Reading an antibody interface on a PemK/MazF family toxin, one mutation at a time

The target is a type II toxin-antitoxin system toxin of the PemK/MazF family, from a Campylobacteraceae bacterium; the chain shown may be one domain of it. Toxins of this family are typically RNA-cutting enzymes held in check by a partner antitoxin. The binder is an antibody Fv, with one heavy and one light variable domain, each numbered sequentially along its own chain.

Target sequence: MKRIEQGDIYLVNFGRKYNSEIGKIRPAVIVQHDMLNRTLPHVRYKGVLVVPLTTDDVITEYKITVSKRENLHKDSFIIANWICTIDYTHILFEKGRLTKLRAQEIEELKKRICALM

Starting antibody, heavy and light chains: VH: EVQLQESGPSLVKPSQTLSLTCSVTGDSITSHRWSWIRKFPGNKLEYMGYIRYSESTFYHPSLKSRISITRDTSKNQYYLQLNSVTTEDTATYYCARSDLEYWGQGTSVTVSS VL: DIVLTQSPATLSVTPGDSVSLSCRASQSIIFLLHWYQQKSHESPRLLIKYADILESGIPSRFSGSGSGTDFTLSINSVETEDFGMYFCQQDLGDGLTFGGGTKLEIK

Predicted complex (target, then binder):
């Protein structure tokens, strides 16, 4: 079972068509604690909390810019209120990790997510 | 369902400006980037550029001096202007969402005297 | 610009044949390559994303492979509806480019 860490960005298959705008293959950042990531082999339902990225310039206060780097080849935006749970098996591990958020970016994302509540 | 449709003249004289409209239904143009692509005689495809909701644009370097992509969010339309056309601009023009999953049907434009 | 070179330019086959179409990039594009089909008088249709992921609604006789600079589109048992143009497209950064195309035609 491939190890995942908070802040990792992978390509994720969000499913076919339930939500056509989100149901596509997109980069997504893993936002859950590494404690939860370490428990994945031991739980029945392997849900992973993620936030999708988009290259579209959406106007929202919940947007965080992620400049292109490593295998993330386009300037992208994390849209914090698009947070969702996906099945671990929907992570496209064979395409490799695209990049990982820096600690400062993770903290900003957490702040934006908490502001939704 | 997302649908795109090009409209505009089929014949333009050399040195004039080519103006095309893309009408989008089934999606708001504010939620994505929107592109223009053209296909030359001989089946060569050229990516011309895109526009974001913020109105920032990307243009192919070879076209940068002649191209303008704009939009009207109230009509859910975006536009192509290509200035100073020559016969080499004869092509089928497509509008497309920038992930290139949804394309218009294409509109044939001939540049001729 | 990243140049994509498709070969062969024309491929003549009989329905039922299996074929492979080549796309080579002038520099590594890792897996950021997509394949399109364009039939006469139609707009391009996306077939394969990210080198090897089949688009929803595309028949399983289509498949893709490759990474880096060398990519292949395969059609197992060509059907009459498959004849037309095939384009590869690279998605590295904002400067998208297309290959010159391969024409698949009936022999």

The site on the target mixes greasy and charged patches. Leu11, Ile25, Phe77 and Leu98 lie in strands, and Lys95 lies in a helix. The loops supply the rest, including Lys24, an acidic run at Asp56 and Asp57, and a stretch with Asn71, His73 and Lys74. In the starting design the heavy chain mostly faces the acidic loop, while the light chain covers Leu11, Ile25, His73, Lys74 and Lys95. All structures here are modelled, and every verdict on binding is a prediction computed from the modelled interface, not a measurement; whether any design really binds is unknown. The starting design is the first current lead, and each mutation below is made on the lead of that moment.

Problem. Light Phe31, in CDR-L1, packs against target Leu11 and Lys95. The mutation F31M swaps its aromatic ring for a flexible, nonpolar chain. Does the design gain or lose?

Solution. Predicted binding is greatly reduced, and the starting design remains the current lead. The model finds no placement it can trust, so there are no new contacts to read. Met is nonpolar too, so the likely loss is the flat aromatic surface that Phe offers to Leu11 and Lys95.

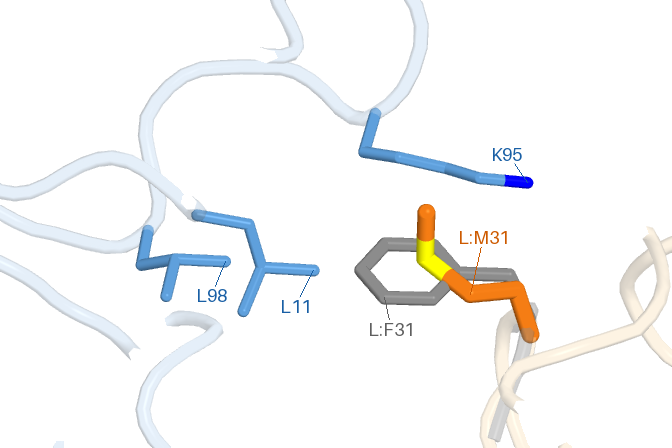
Light F31M laid onto the earlier design's pose, with the old side chain in gray, the new one in orange and target Leu11, Lys95 and Leu98 in blue. Dashes in these pictures mark polar contacts in a single prediction; the text follows the consensus of the predictions, so the two can differ.

Problem. Light Leu32, also in CDR-L1, packs on target His73 and makes no polar contact. The mutation L32Y brings in an aromatic ring with a hydroxyl group. What does that do at this spot?

Solution. The design comes out ahead in the prediction, so L32Y is carried forward in the new current lead. Tyr32 still packs on His73, and its side chain now hydrogen-bonds to the backbone of target Asn71. Heavy Arg33 also gains a salt bridge with target Asp56. A side chain that is both aromatic and polar probably suits this loop better than a purely greasy one.

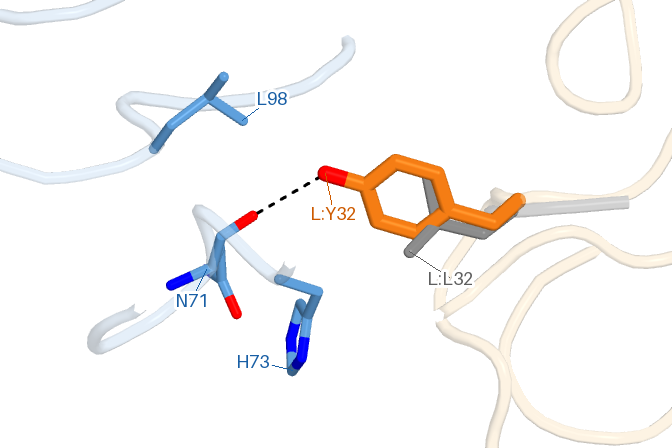
Light L32Y beside target Asn71, His73 and Leu98.

Problem. Heavy Ser54, in CDR-H2, hydrogen-bonds to target Asp57 through both its side chain and its backbone. The mutation S54D puts a negative charge there. Can the site accept it?

Solution. This design is predicted to bind far worse, and the current lead stands. No reliable pose emerges, so the fate of the hydrogen bonds cannot be read. The probable reason is charge: Asp54 would sit next to an acidic target residue and be repelled, where neutral Ser is not.

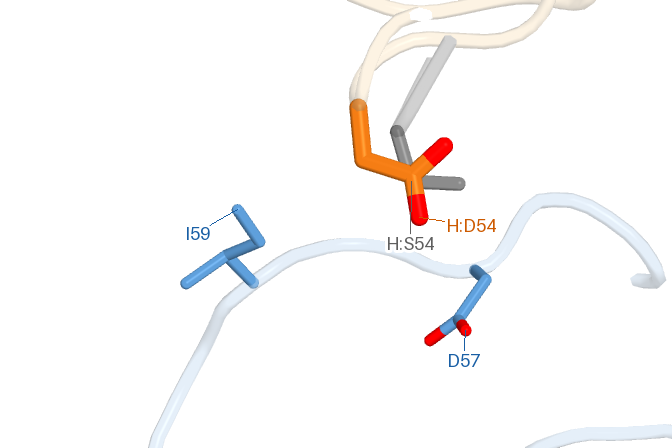
Heavy S54D beside target Asp57 and Ile59.

Problem. Light Asp52, in CDR-L2, forms a salt bridge with target Lys95. The mutation D52G removes the whole side chain. How much rests on that one charge pair?

Solution. Predicted affinity is much lower, and the mutation is not kept. The modelled complex is too uncertain to give contacts for Gly52. Gly has no charge to offer Lys95, so losing the salt bridge is the likely cause.

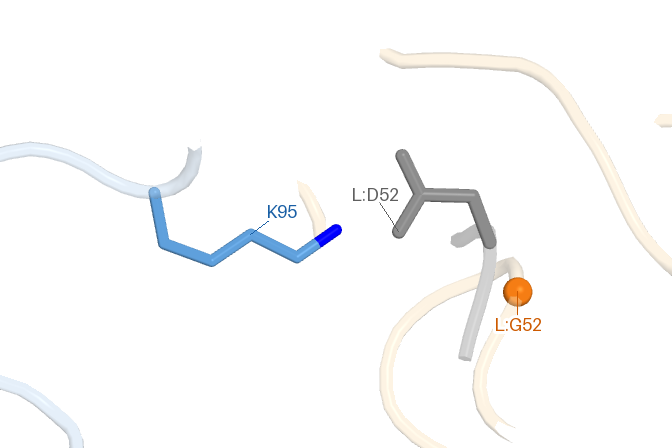
Light D52G beside target Lys95.

Problem. Light Gly93, in CDR-L3, only grazes target His73 and Lys74. The mutation G93R adds a long, positively charged side chain. Does the extra reach help?

Solution. The design comes out behind in the prediction, and the current lead is unchanged. Arg93 makes no more of His73 and Lys74 than Gly did, although light Asp91 gains a backbone hydrogen bond to Lys74. A plausible cost is the placing of a positive charge near Lys74, which is positive itself.

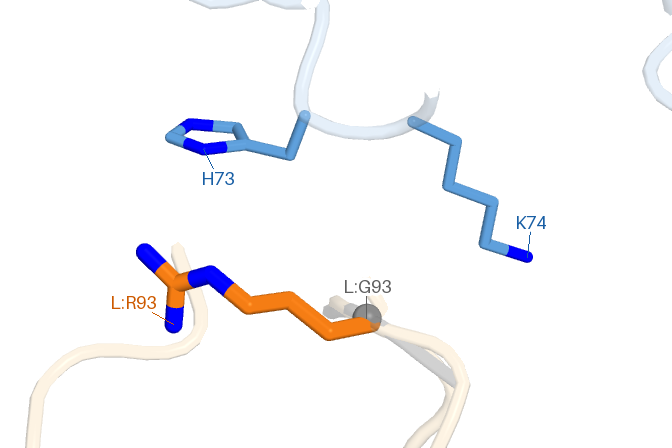
Light G93R beside target His73 and Lys74.

Problem. Light Tyr50, in CDR-L2, packs on target Leu11 and Ile25, and its backbone hydrogen-bonds to Lys95. The mutation Y50S leaves a small polar side chain. Can the backbone contact carry the position?

Solution. Predicted binding falls steeply, and Tyr50 stays. The model does not settle on a dependable pose, so whether the backbone contact survives is unknown. Ser is probably too small and too polar to replace the aromatic surface lying against Leu11 and Ile25.

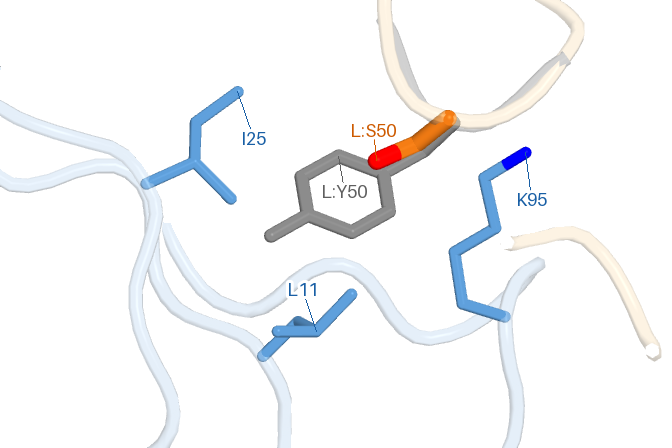
Light Y50S laid onto the earlier design's pose, with target Leu11, Ile25 and Lys95.

Problem. Light Phe31 still packs on target Leu11 and Lys95 in the current lead. The mutation F31L keeps a greasy side chain but gives up the ring. Is greasiness enough?

Solution. The design is predicted to bind much worse, and the lead does not change. Once more there is no trustworthy pose and there are no contacts to compare. Leu is nonpolar but smaller than Phe and not aromatic, which again suggests that the ring itself matters.

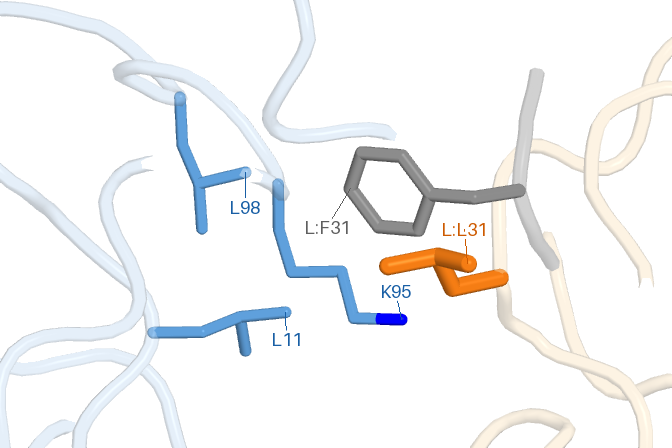
Light F31L beside target Leu11, Lys95 and Leu98.

Problem. Heavy Ser56, in CDR-H2, sits at the edge of the interface with only slight contact to target Asp57. The mutation S56D adds a negative charge. What follows?

Solution. Predicted binding is essentially unchanged, so the current lead is retained. Asp56 of the heavy chain now lies close to target Asp57, like charge near like charge. Meanwhile heavy Arg52 gains a side-chain hydrogen bond to the backbone of target Thr55. The new contact may offset the repulsion.

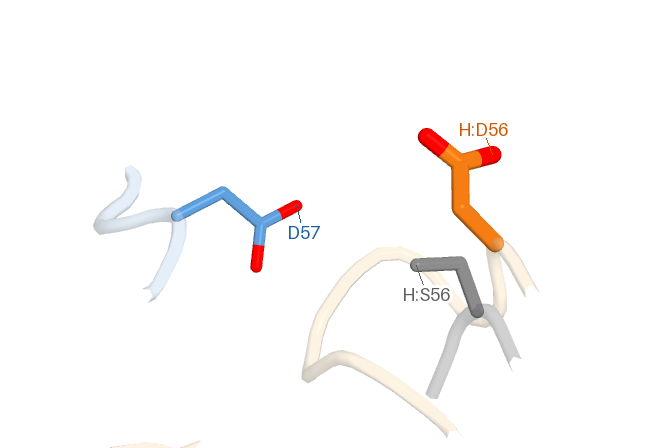
Heavy S56D beside target Asp57.

Problem. At light Phe31, with its packing on target Leu11 and Lys95, the mutation F31I tries a branched, nonpolar side chain. Does this shape do the job?

Solution. Predicted affinity decreases sharply, and Phe31 is kept. The model offers no confident arrangement of the complex. Ile, like Met and Leu, is greasy without being aromatic, so the same inference covers all three.

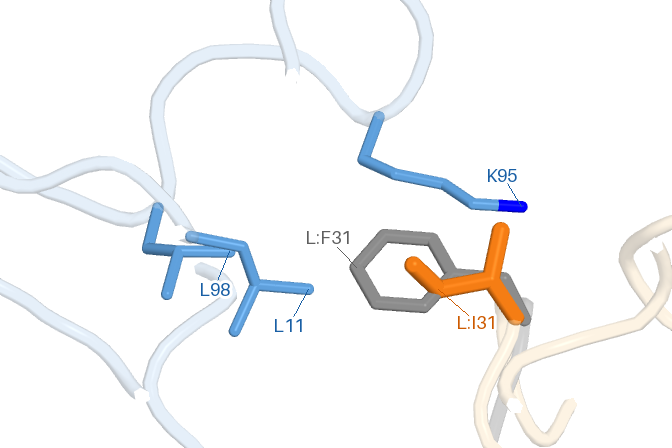
Light F31I laid onto the earlier design's pose, with target Leu11, Lys95 and Leu98.

Problem. Light Ile30, in CDR-L1, packs on target His73. The mutation I30R replaces it with a long, positively charged side chain, with target Lys95 not far off. Which effect dominates?

Solution. Predicted binding is improved, and I30R joins L32Y in the new current lead. The Arg30 side chain hydrogen-bonds to His73 and to the backbone of Asn71 and Lys95, and it packs on Asn71. Its length and polarity likely let it use hydrogen-bonding partners that Ile cannot.

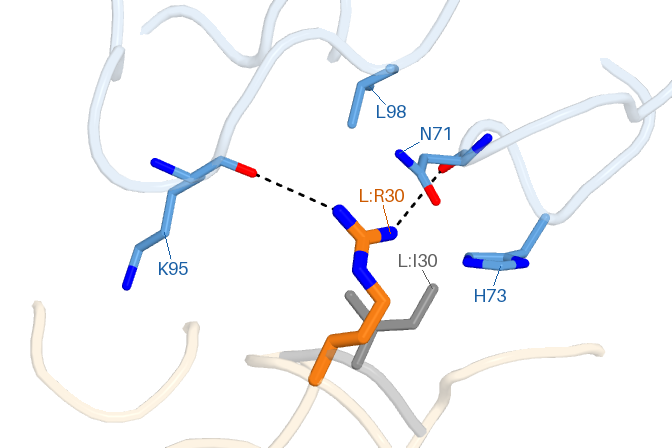
Light I30R beside target Asn71, His73, Lys95 and Leu98.

Problem. Heavy Arg33, in CDR-H1, is busy: it hydrogen-bonds to target Thr55, and it packs on Asp56, pairs with its charge and meets it through a backbone hydrogen bond. It also lies near the like charge of Lys74. The mutation R33P gives up the charge and the length. Is that a bad trade?

Solution. The design comes out far ahead in the prediction, and R33P is carried into the new current lead. Pro33 only packs on Asp56, but its neighbors do more. Heavy Arg52 forms a salt bridge with Asp57, heavy Tyr53 makes a backbone hydrogen bond to Asp56, and heavy Ser56 hydrogen-bonds to Asp57. Relief from repulsion by Lys74 may contribute, but the contacts do not fully explain so large a gain.

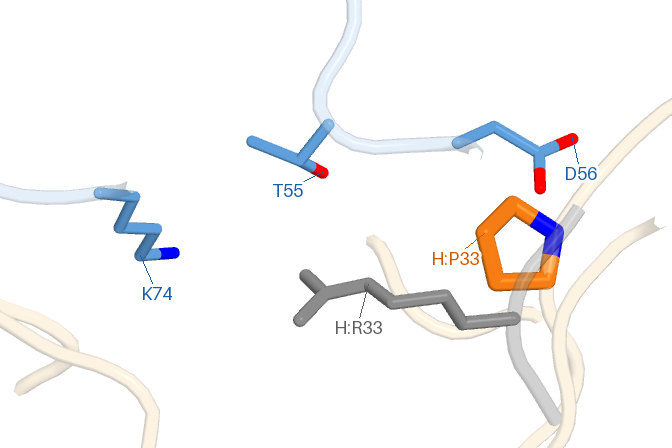
Heavy R33P beside target Thr55, Asp56 and Lys74.

Problem. Heavy Pro33 now packs on target Asp56. The mutation P33H offers a ring that can also hydrogen-bond. Does the added polarity pay?

Solution. Predicted binding is much reduced, and Pro33 stays. His33 does gain contacts: it packs on Thr55 and Asp56, its side chain hydrogen-bonds to the backbone of Thr55, and its own backbone does so to Asp56. Light Asp91 also packs on Lys74. Yet the Arg52, Tyr53 and Ser56 contacts that came with Pro33 all vanish, and His, being larger, may crowd them out.

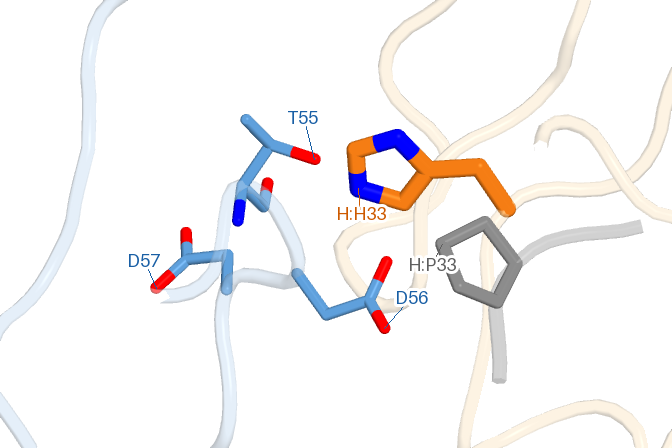
Heavy P33H beside target Thr55, Asp56 and Asp57.

Problem. Heavy Glu101, in CDR-H3, scarcely reaches target Lys24. The mutation E101L trades its negative charge for a greasy side chain. Is the charge missed?

Solution. The prediction shows no real change, so the lead stays as it is. Leu101 has no lasting contact with the target, while light Lys49 now packs on Ile25. Glu101 was contributing little contact, which probably explains why its loss hardly registers.

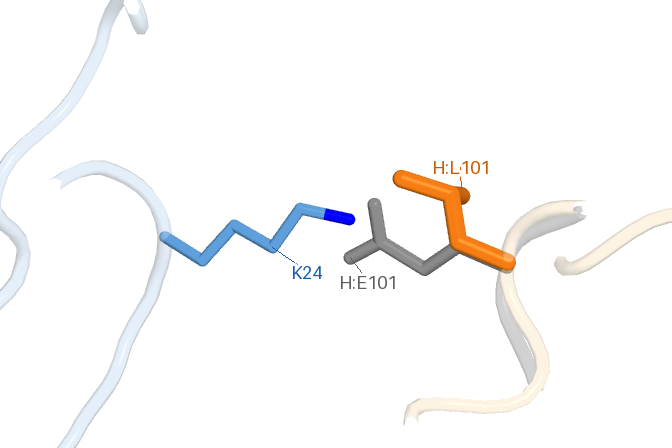
Heavy E101L beside target Lys24.

Problem. Heavy Pro33 packs on target Asp56. The mutation P33L is also uncharged and nonpolar, but longer and more flexible. Is it an equal substitute?

Solution. The design is predicted to bind worse, and the current lead holds. Leu33 packs on Asp56 just as Pro did, but heavy Arg52 loses its salt bridge with Asp57 and its hydrogen bond to the backbone of Thr55. Heavy Asp27 also ends up near the like charge of target Glu21. Lacking a charge is evidently not all that Pro33 provides; its compact size may matter too.

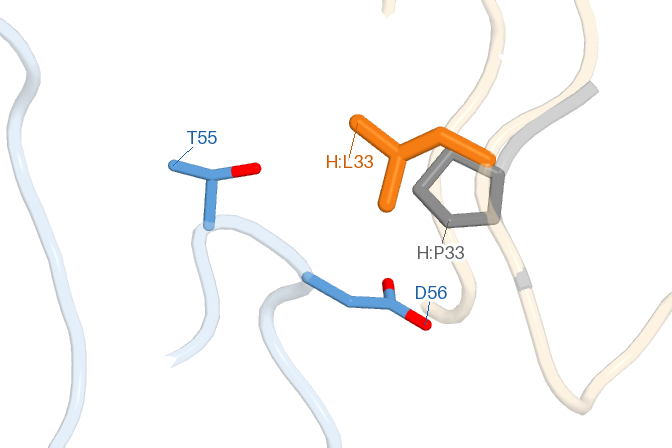
Heavy P33L beside target Thr55 and Asp56.

Problem. Light Gly93 still makes only marginal contact with target His73 and Lys74. The mutation G93Y adds a large aromatic side chain without a charge. Does it earn its place?

Solution. Predicted affinity is about the same, and Gly93 remains. Tyr93 packs on His73, but light Asp91 loses its salt bridge with Lys74. The aromatic contact gained and the charge pair lost may roughly cancel.

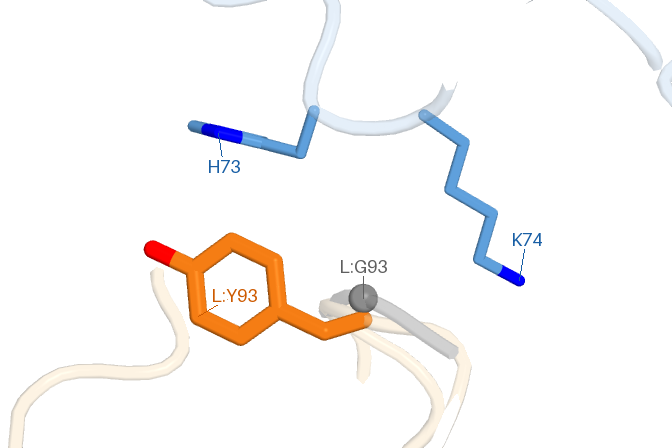
Light G93Y beside target His73 and Lys74.

Problem. Heavy Pro33 has its single packing contact with target Asp56. The mutation P33Y brings a large aromatic ring with a hydroxyl group. Do more contacts mean a better design?

Solution. This design falls behind the current lead in the prediction. Tyr33 hydrogen-bonds to Thr55 and packs on both Thr55 and Asp56, more than Pro33 manages. However, light Glu55 loses its salt bridge with target Lys24. Tyr's bulk may disturb the fit, though the contacts do not show how.

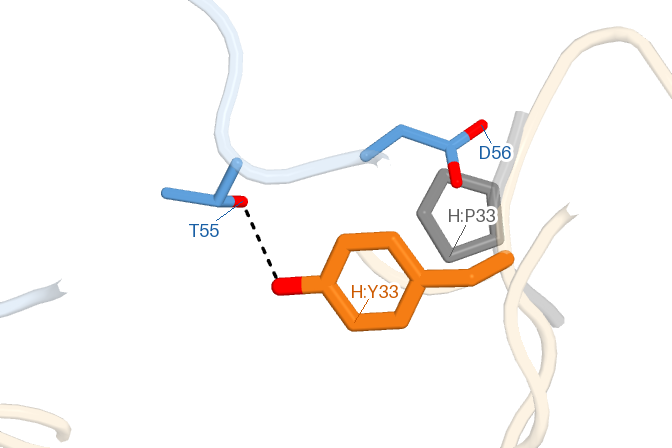
Heavy P33Y beside target Thr55 and Asp56.

Problem. Light Tyr50 packs on target Leu11 and Ile25 and makes a backbone hydrogen bond to Lys95. The mutation Y50N gives a smaller, polar side chain. What remains?

Solution. Predicted affinity is far lower, and Tyr50 is kept. The backbone hydrogen bond to Lys95 persists, but the packing on Leu11 and Ile25 is gone, the pose shifts, and light Glu55 loses its salt bridge with Lys24. Asn likely fails for want of a large aromatic surface, as Ser may have done.

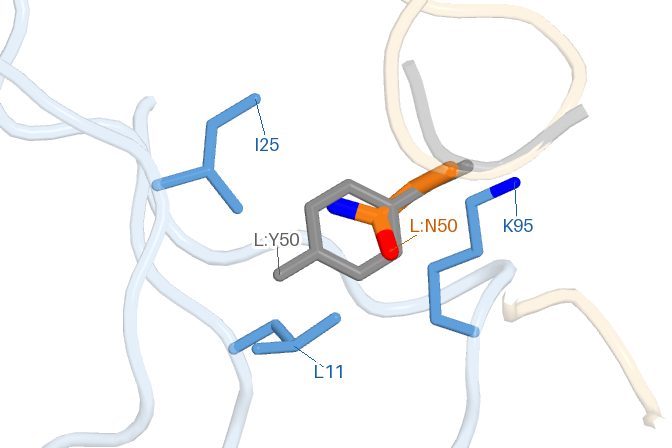
Light Y50N beside target Leu11, Ile25 and Lys95.

The best design is therefore the current lead carrying heavy R33P and light I30R/L32Y, and it is predicted to bind far better than the starting antibody.

Final antibody, heavy and light chains: VH: EVQLQESGPSLVKPSQTLSLTCSVTGDSITSHPWSWIRKFPGNKLEYMGYIRYSESTFYHPSLKSRISITRDTSKNQYYLQLNSVTTEDTATYYCARSDLEYWGQGTSVTVSS VL: DIVLTQSPATLSVTPGDSVSLSCRASQSIRFYLHWYQQKSHESPRLLIKYADILESGIPSRFSGSGSGTDFTLSINSVETEDFGMYFCQQDLGDGLTFGGGTKLEIK

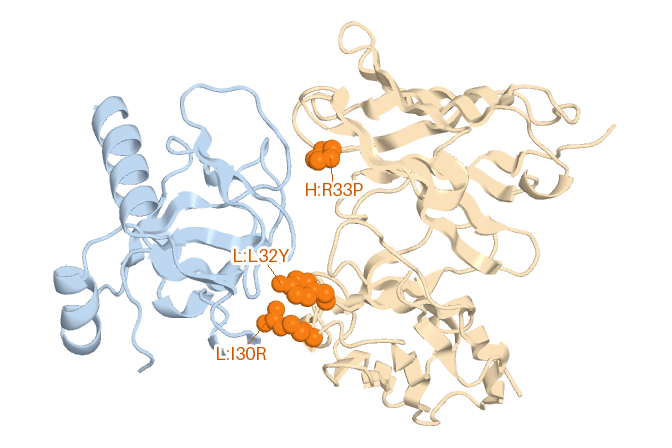
The whole final complex, with the target in pale blue, the binder in pale orange and the side chains that differ from the start as orange spheres.

What does this target want from a binder? The predictions favor aromatic side chains at light Phe31 and Tyr50, against Leu11, Ile25 and Lys95; no smaller or non-aromatic replacement tried there holds up. They favor a negative charge at light Asp52 to pair with Lys95, though only its removal was tested. Around Asn71 and His73, they favor side chains that can hydrogen-bond as well as pack, such as Arg at light 30 and Tyr at light 32. Facing the acidic loop, they favor compact Pro at heavy 33, where His, Leu and Tyr all fall behind, and neutral Ser at heavy 54. Things to avoid are a negative charge at heavy 54 beside Asp57 and, more tentatively, a positive one at light 93 near Lys74. Heavy 56 and 101 tolerate the single changes tried. Position 33 also teaches caution: a residue with more contacts of its own can still make a worse design if its neighbors lose theirs.